# Shaping a nanobody against a Peribacillus DUF4352 protein

The target is a DUF4352 domain-containing protein from Peribacillus.

Target sequence: MNETLNVGLIEVNIKEMKVMHATPDYSMIDFFHGYTHDEDFDIVKVNVEIKNNSDKKIKFSPVAFLETDRGEHLTWEDEIYLEELTGEIEGNSSKSGNIGFILNDGNIKGISVMSSDAVNDEGKVLAKGKSAEVAF

Starting nanobody, numbered sequentially along the chain: QVQLVESGGGLVQAGGSLRLSCAASGSISDYFSTGWYRQAPGKQRELVAAIYSTDYIKYADSVKGRFTLSRDNAKNTVYLQMNSLKPEDTAVYYCNVKNFAAYWGQGTQVTVSS

The two are predicted to dock like this:
């Protein structure tokens, strides 16, 4: 599935969503301890591409909010930093990769996602964030 | 850079109520989140309640049903109504707004005696 959002001159393409069950081994347990104390858990993973069509550096998060059809609300403070997609994106460049969130209930049929606003280095909002519904 | 001024803290007996206010020098409606954190001595600062740009309000589990966050965008003010206070609610309470950077008030002390 492809969903495209335009946040000013930032273009976000939501390419895929997957729910995964994770049971980290001992080599990974320290990484996840910062996010959960459970020995196994579900993760929703959202694959996105971000294009900055402006000539300026912009601060942006492609998935700043996530709500599941099971009523769970997740914010970017809950984000698992898998590929550093949240933050700065250079003018005339793109990034792609995955953003993940740990779920209490992984039996979901879809999510609602909303990007952050697009913000310059001085903290000025250049464009308001946008949302999309994504179903499995 | 926005400035945040907290008020309404103080000493209260367990079971009592307080209302915290945070006045911002600029528009709070432009931030990703606006809310309250708290920090007890020797502990990490923790979220108490936040309202997000989606109008979703998140509460820490320890305060759900007892604390209510509200905001007045016209006054650039956010409020925390704290009811049924417990000694474990004793902390410095900080007003916070965030986008990609976080901005904090100086904090207001809340002390709940048993």
């Amino acid at each position: 599935m492809n969903e495209t959002l335009n946040v000013g001159l930032i273009e976000v393409n939501i390419k895929e969503m997957k729910v995964m069950h994770a049971t980290p081994d001992y080599s990974m347990i320290d990484f996840f301890h910062g996010y959960t104390h459970d020995e196994d858990f579900d993760i929703v993973k959202v694959n996105v591409e971000i294009k900055n069509n402006s000539d300026k550096k912009i601060k942006f998060s492609p998935v700043a909010f996530l709500e599941t059809d099971r009523g769970e609300h997740l914010t970017w403070e809950d984000e698992i930093y898998l590929e550093e997609l949240t933050g700065e994106i250079e003018g005339n460049s793109s990034k792609s990769g995955n953003i993940g969130f740990i779920l209490n209930d992984g039996n979901i049929k879809g999510i609602s996602v909303m990007s952050s606003d697009a913000v310059n280095d001085e903290g000025k909002v250049l464009a308001k964030g946008k949302s999309a519904e994504v179903a499995f | 850079q926005v400035q945040l001024v907290e008020s309404g803290g103080g000493l209260v007996q367990a079971g009592g109520s307080l209302r915290l206010s945070c006045a911002a020098s600029g528009s709070i409606s432009d931030y990703f989140s606006t809310g309250w954190y708290r920090q007890a001595p020797g502990k990490q600062r923790e979220l108490v309640a936040a309202i997000y740009s989606t109008d979703y309000i998140k509460y820490a589990d320890s305060v759900k049903g007892r604390f209510t966050l509200s905001r007045d965008n016209a006054k650039n003010t956010v409020y925390l109504q704290m009811n049924s206070l417990k000694p474990e609610d004793t902390a410095v309470y900080y007003c916070n707004v965030k986008n990609f950077a976080a901005y904090w008030g100086q904090g207001t002390q809340v002390t709940v005696s048993s």

Structures and outcomes alike are computed predictions; none was measured in an assay.

## The CDR3 loop

Mutating the binder's phenylalanine 100 to glycine is predicted to make it less potent at binding than the starting design. Phe100, in CDR3, rests against the target's Lys59, Phe60, Ser61, Trp76, Gly87, Ser116 and Val119. Glycine has no side chain to fill that space, which probably explains the loss, although the mutant cannot be placed reliably on the target. The starting design stays.

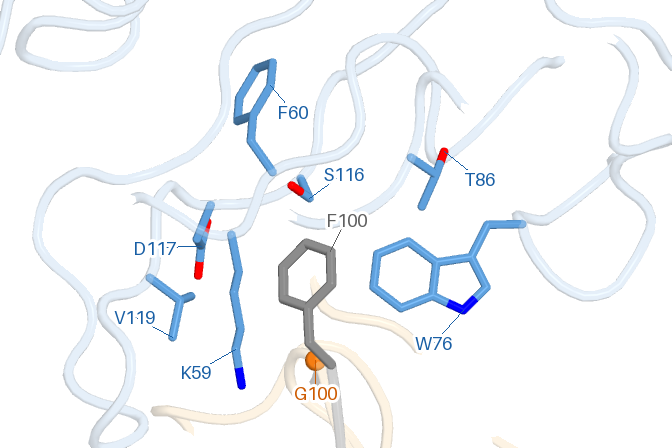
Phenylalanine 100 to glycine, overlaid on the earlier pose, with the old side chain gray, the new residue orange and target residues including Lys59, Phe60 and Trp76 blue. Each close-up shows one of several predicted models, with close polar atoms joined by dashes; a bond that most other predictions lack is treated as absent in the text.

## CDR2 and position 30 of CDR1

Changing aspartate 55 to glycine and tyrosine 56 to tryptophan, both in the binder's CDR2, strongly favors predicted binding. Position 55 has no lasting contact before or after, while Trp56 lies against the target's His73 as the tyrosine did. Elsewhere, binder Phe32 trades target Ala64 for Thr75 and Glu77, and binder Lys58 loses its salt bridge to target Asp78.

The broader ring may cover His73 better, or glycine may let the loop settle, but the two effects cannot be separated. Both mutations are carried forward.

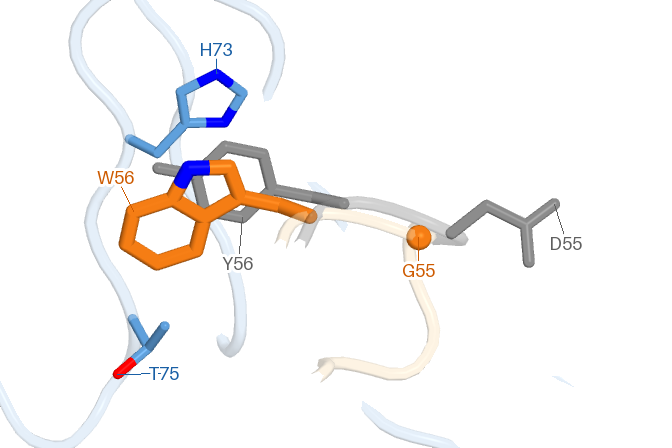
Tyrosine 56 to tryptophan and aspartate 55 to glycine, with target His73 and Thr75.

With aspartate 30 to leucine and threonine 54 to phenylalanine applied, binding is expected to fall far below that of the best design so far. The binder's Asp30 touches target Val125 and forms a salt bridge with Lys128, while its Thr54 sits against target Phe65 and Met114. The mutant has no dependable pose. Losing the charge pair or forcing a ring into a threonine-sized space could be responsible, and neither mutation is kept.

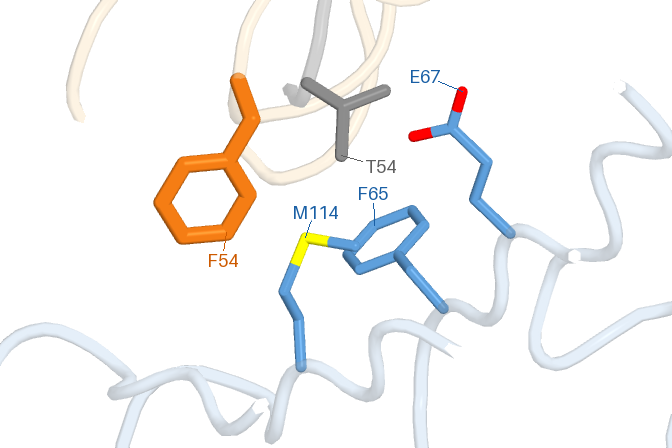
Threonine 54 to phenylalanine, with target Phe65, Glu67 and Met114.

Next comes aspartate 30 to valine alone, and the predicted call is enhanced binding. Val30 gives up the target's Val125 and Lys128 and only grazes Asp117. However, binder Trp56 now also reaches target Phe65 and Glu67, and binder Lys58 regains its salt bridge to target Asp78.

The Lys128 pairing thus looks dispensable, which casts suspicion on Phe54 in the previous mutant, though leucine need not behave like valine. Val30 joins the best design so far.

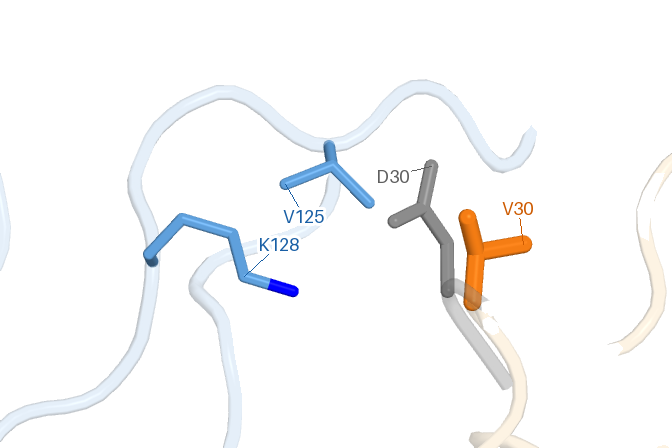
Aspartate 30 to valine, with target Val125 and Lys128.

## The loops around the target's short helix

If the binder takes phenylalanine 32 to isoleucine, serine 53 to threonine and phenylalanine 100 to tryptophan, it is predicted to bind much less strongly. Phe32, in CDR1, touches the target's Phe65 and Thr75 along with Trp76 and Glu77 in a short helix, while binder Ser53 just brushes Phe65. No convincing pose emerges for the mutant. Branched isoleucine may fit poorly, or tryptophan may be too bulky for the Phe100 site. All three mutations are dropped.

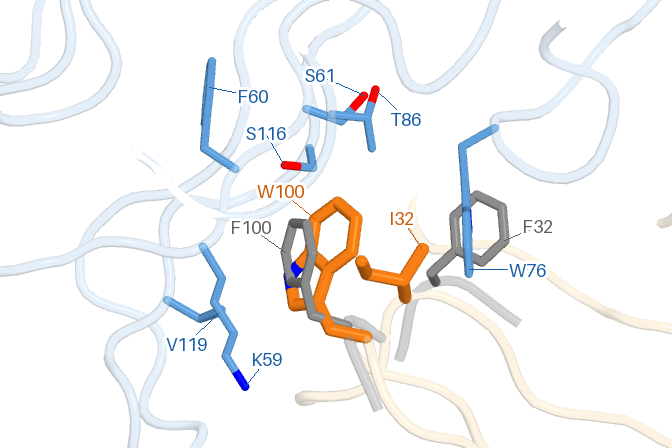
Phenylalanine 100 to tryptophan and phenylalanine 32 to isoleucine, with target residues including Phe60, Trp76 and Val119.

Phenylalanine 32 to leucine, lysine 98 to leucine and phenylalanine 100 to histidine together render the binder far less potent in the prediction. Lys98, in CDR3, forms a salt bridge with target Glu77 that leucine cannot make, and histidine is smaller and more polar than Phe100. Either change could matter, as could losing the ring at 32, but the mutant's placement is too uncertain to tell. It is set aside.

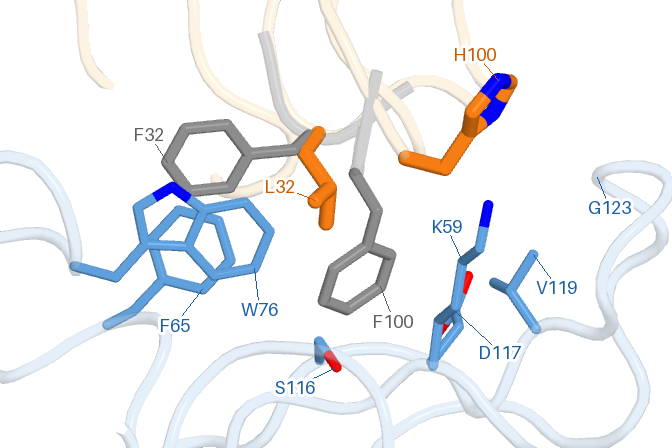
Phenylalanine 100 to histidine and phenylalanine 32 to leucine, overlaid on the earlier pose near target Lys59, Phe65 and Trp76.

Combining phenylalanine 32 to methionine, lysine 58 to arginine and alanine 101 to glycine favors modelled binding. Met32 keeps the contact with target Trp76 and adds Ser116, leaving Phe65, Thr75 and Glu77. Arg58 preserves the salt bridge to target Asp78, and position 101 makes no consistent contact either way. Target Trp76 now meets the binder's Tyr52 and no longer its Phe100, while binder Trp56 lets go of target Phe65 and Glu67.

Flexible methionine may allow better packing around Trp76, and arginine may hold the carboxylate more effectively, but no single mutation can take the credit. All three are carried forward.

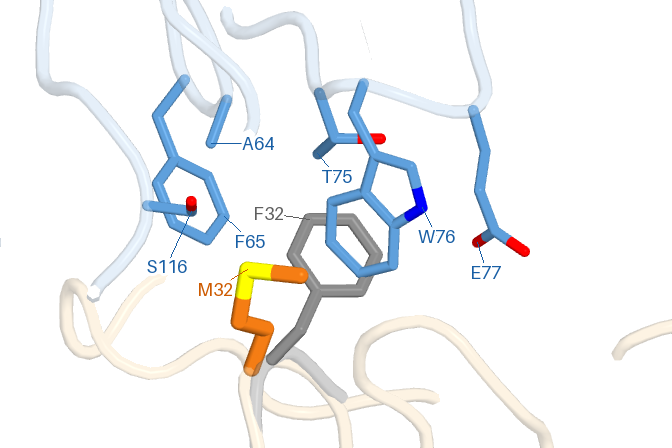
Phenylalanine 32 to methionine, with target residues including Phe65, Trp76 and Ser116.

With tryptophan 56 to proline, arginine 58 to tyrosine and phenylalanine 100 to methionine, predicted binding is greatly reduced. These mutations remove the ring on target His73, the charge facing target Asp78 and the ring beside target Lys59 and Phe60. Proline may also distort CDR2. Without a trustworthy pose the causes stay entangled, and the best design so far is unchanged.

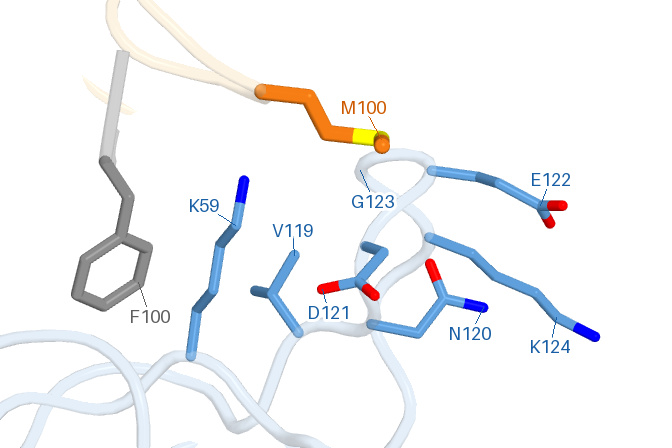
Phenylalanine 100 to methionine, overlaid on the earlier pose near target Lys59, Val119 and Asn120.

For tyrosine 52 to glutamate with lysine 98 to serine, the predicted call is much weaker binding. Tyr52, in CDR2, lies across the target's Phe65, Thr75 and Trp76, and binder Lys98 pairs with target Glu77. Adding a negative charge and removing a positive one plausibly suits this acidic helix badly, although the mutant gives no reliable structure to check. Neither mutation is kept.

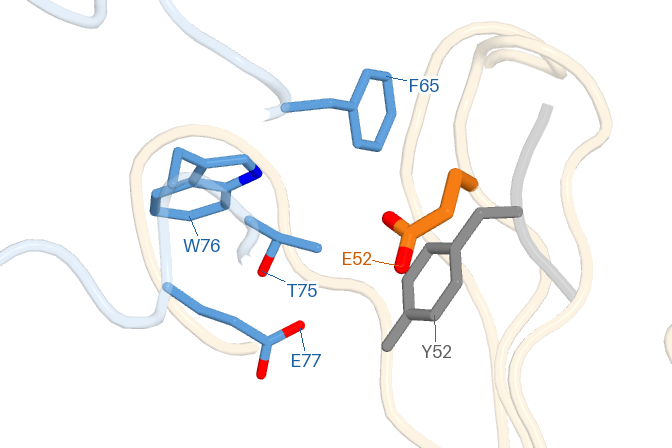
Tyrosine 52 to glutamate, with target Phe65, Thr75, Trp76 and Glu77.

If the mutations are instead tyrosine 52 to methionine and phenylalanine 100 to tyrosine, the binder is expected to bind far less strongly. Methionine lacks the flat face that Tyr52 offers target Phe65 and Trp76, and tyrosine brings a hydroxyl into the site by target Phe60 and Val119, where it might lack room or a partner. The binding arrangement is unresolved, so both explanations are tentative. This mutant is discarded.

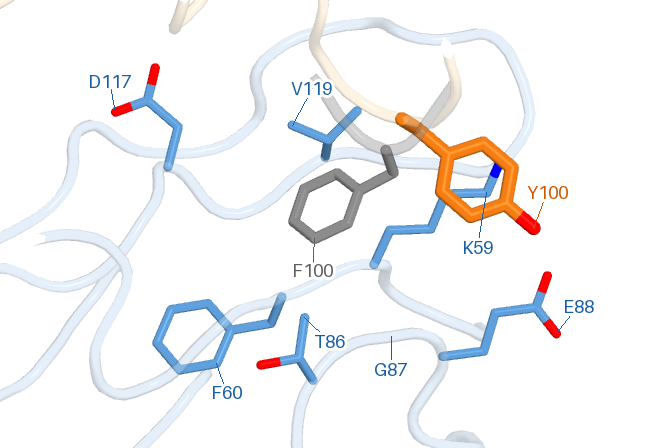
Phenylalanine 100 to tyrosine, overlaid on the earlier pose near target Lys59, Phe60 and Val119.

Methionine 32 to tryptophan, arginine 58 to methionine and asparagine 99 to phenylalanine are predicted to leave the binder much less potent. Its Met32 rests on target Trp76 and Ser116, and its Asn99 skims that same tryptophan, so two large rings could crowd this spot. Methionine at 58 also cannot form the salt bridge to target Asp78. The mutant finds no clear pose and is not retained.

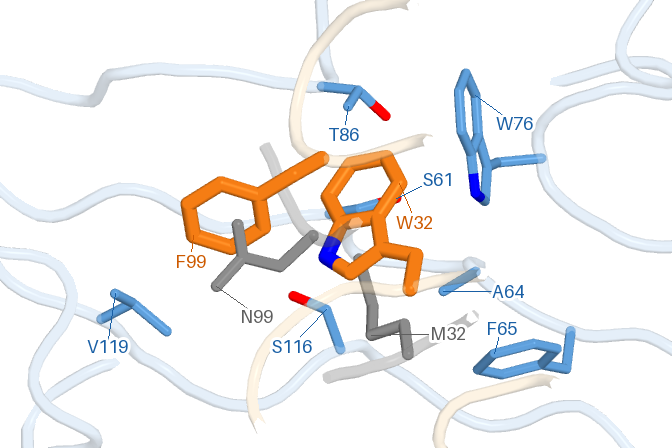
Methionine 32 to tryptophan and asparagine 99 to phenylalanine, with target residues including Phe65, Trp76 and Ser116.

## The Phe60 loop and the surface facing CDR2

Changing the binder's serine 53 to alanine and phenylalanine 100 to threonine strongly disfavors computed binding. Ala53 settles against target Phe65, which the serine only brushed. Thr100 still touches target Lys59 and Phe60 but no longer reaches Ser61, Ser116 or Val119. That shrunken footprint is the likelier cause, in line with the glycine mutant at 100. Neither mutation goes forward.

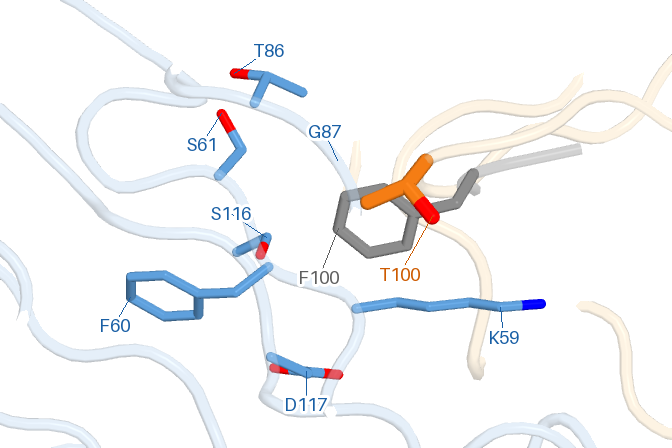
Phenylalanine 100 to threonine, with target residues including Lys59, Phe60, Ser61 and Ser116.

With arginine 58 to valine applied alone, predicted binding is reduced. The short, uncharged valine loses the salt bridge to target Asp78 and finds no stable contact in its place. Binder Trp56 regains target Phe65 and Glu67, but this apparently does not compensate. A long, positive side chain seems useful here, and Arg58 stays.

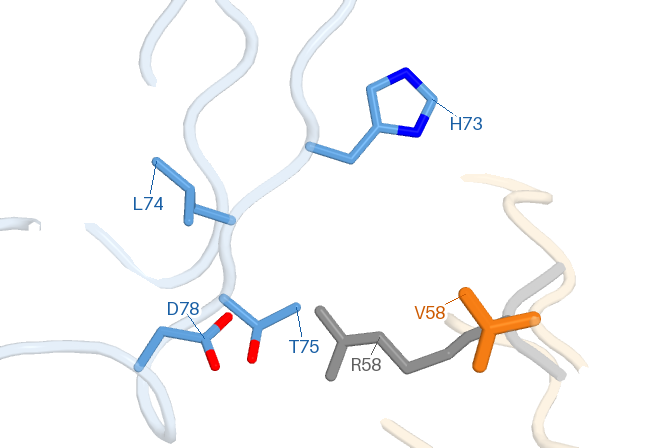
Arginine 58 to valine, with target His73, Leu74, Thr75 and Asp78.

For tyrosine 52 to leucine, also alone, the prediction is a large drop in binding. Where Tyr52 spans target Phe65, Thr75 and Trp76, the leucine mutant cannot be positioned with confidence. Hydrophobicity by itself therefore seems insufficient: the flat ring, its hydroxyl or both probably matter, which also fits the glutamate and methionine mutants. Tyr52 remains.

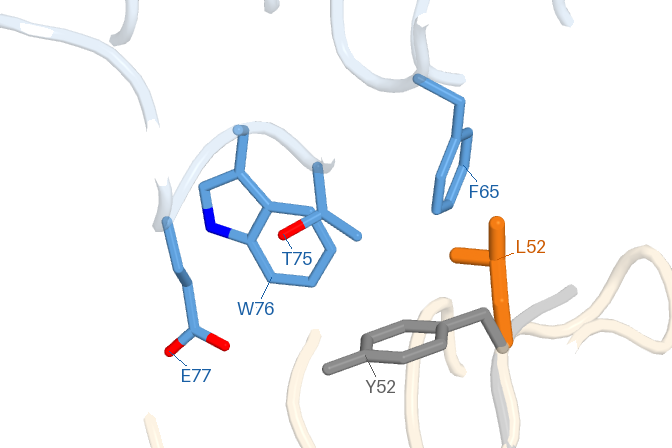
Tyrosine 52 to leucine, overlaid on the earlier pose with target Phe65, Thr75, Trp76 and Glu77.

## Where CDR1 meets CDR3

If the binder carries methionine 32 to tyrosine and phenylalanine 100 to leucine, it is predicted to bind much less strongly. Tyr32 keeps target Trp76 and Ser116, adds Phe65 and Asp117, and hydrogen-bonds to that aspartate's side chain and backbone. Leu100 holds target Lys59, Phe60 and Ser116 but loses Ser61 and Val119. Target Trp76 also exchanges binder Tyr52 for Lys98.

The new hydrogen bonds may not repay the poorer filling at 100 or the repacking around Trp76. Both mutations are left behind.

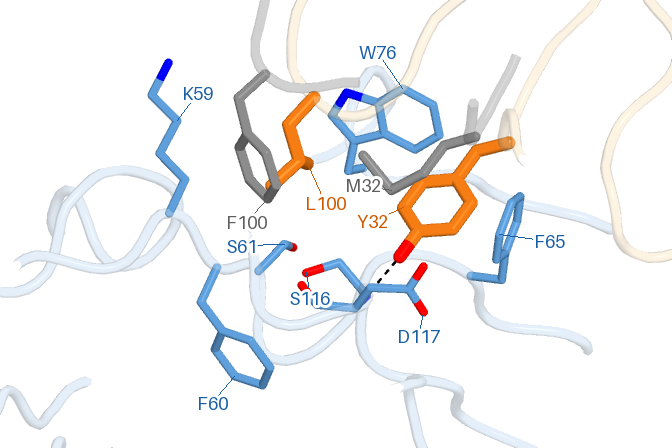
Phenylalanine 100 to leucine and methionine 32 to tyrosine, with target residues including Phe60, Trp76 and Asp117.

Methionine 32 to phenylalanine with lysine 98 to glycine is expected to make the binder far less potent. The first mutation replaces the side chain on target Trp76 and Ser116, the second removes the partner of target Glu77, and no credible pose results. Since earlier designs accommodate Phe32, losing Lys98 is the more plausible main cause, through its charge or a loosened CDR3. The best design so far stands.

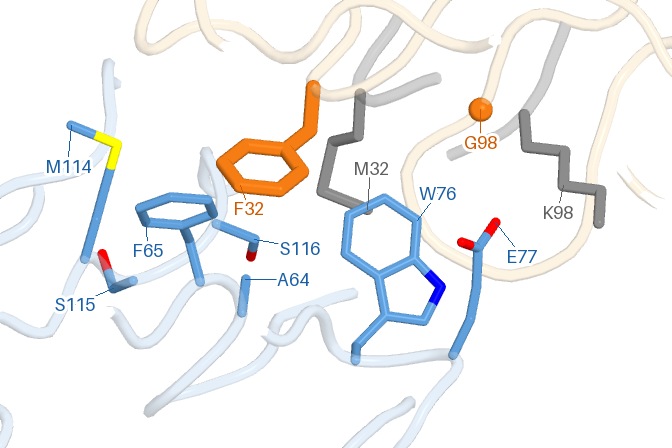
Methionine 32 to phenylalanine and lysine 98 to glycine, with target residues including Phe65, Trp76 and Glu77.

## The whole interface

The best design overall carries Val30, Met32, Gly55, Trp56, Arg58 and Gly101. It is predicted to bind far better than the start, and its interface is modelled with confidence.

Final sequence: QVQLVESGGGLVQAGGSLRLSCAASGSISVYMSTGWYRQAPGKQRELVAAIYSTGWIRYADSVKGRFTLSRDNAKNTVYLQMNSLKPEDTAVYYCNVKNFGAYWGQGTQVTVSS

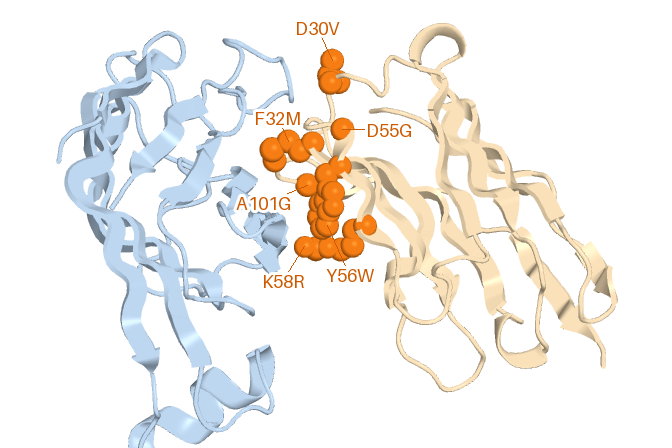
The final complex, with the target pale blue, the binder pale orange and side chains that differ from the start as orange spheres.

The predictions favor a binder with aromatic side chains at three places: Phe100 against the target's Lys59, Phe60, Ser61, Ser116 and Val119; Tyr52 across its Phe65, Thr75 and Trp76; and Trp56 on its His73. Single mutations support the first two, whereas Trp56 arrives together with Gly55. They also favor positive charges facing the target's acidic helix, with Arg58 pairing with Asp78 and Lys98 with Glu77, although Lys98 is never changed alone.

Around these anchors, the preferred binder has modest side chains: flexible Met32 on target Trp76, small Thr54 on target Phe65, and valine in place of aspartate at 30. The predictions advise against replacing Tyr52 or Phe100, even with other hydrophobic residues, and against removing either positive charge. More tentatively, because those mutations come only in combinations, they discourage phenylalanine at 54 or 99 and tyrosine or tryptophan at 32.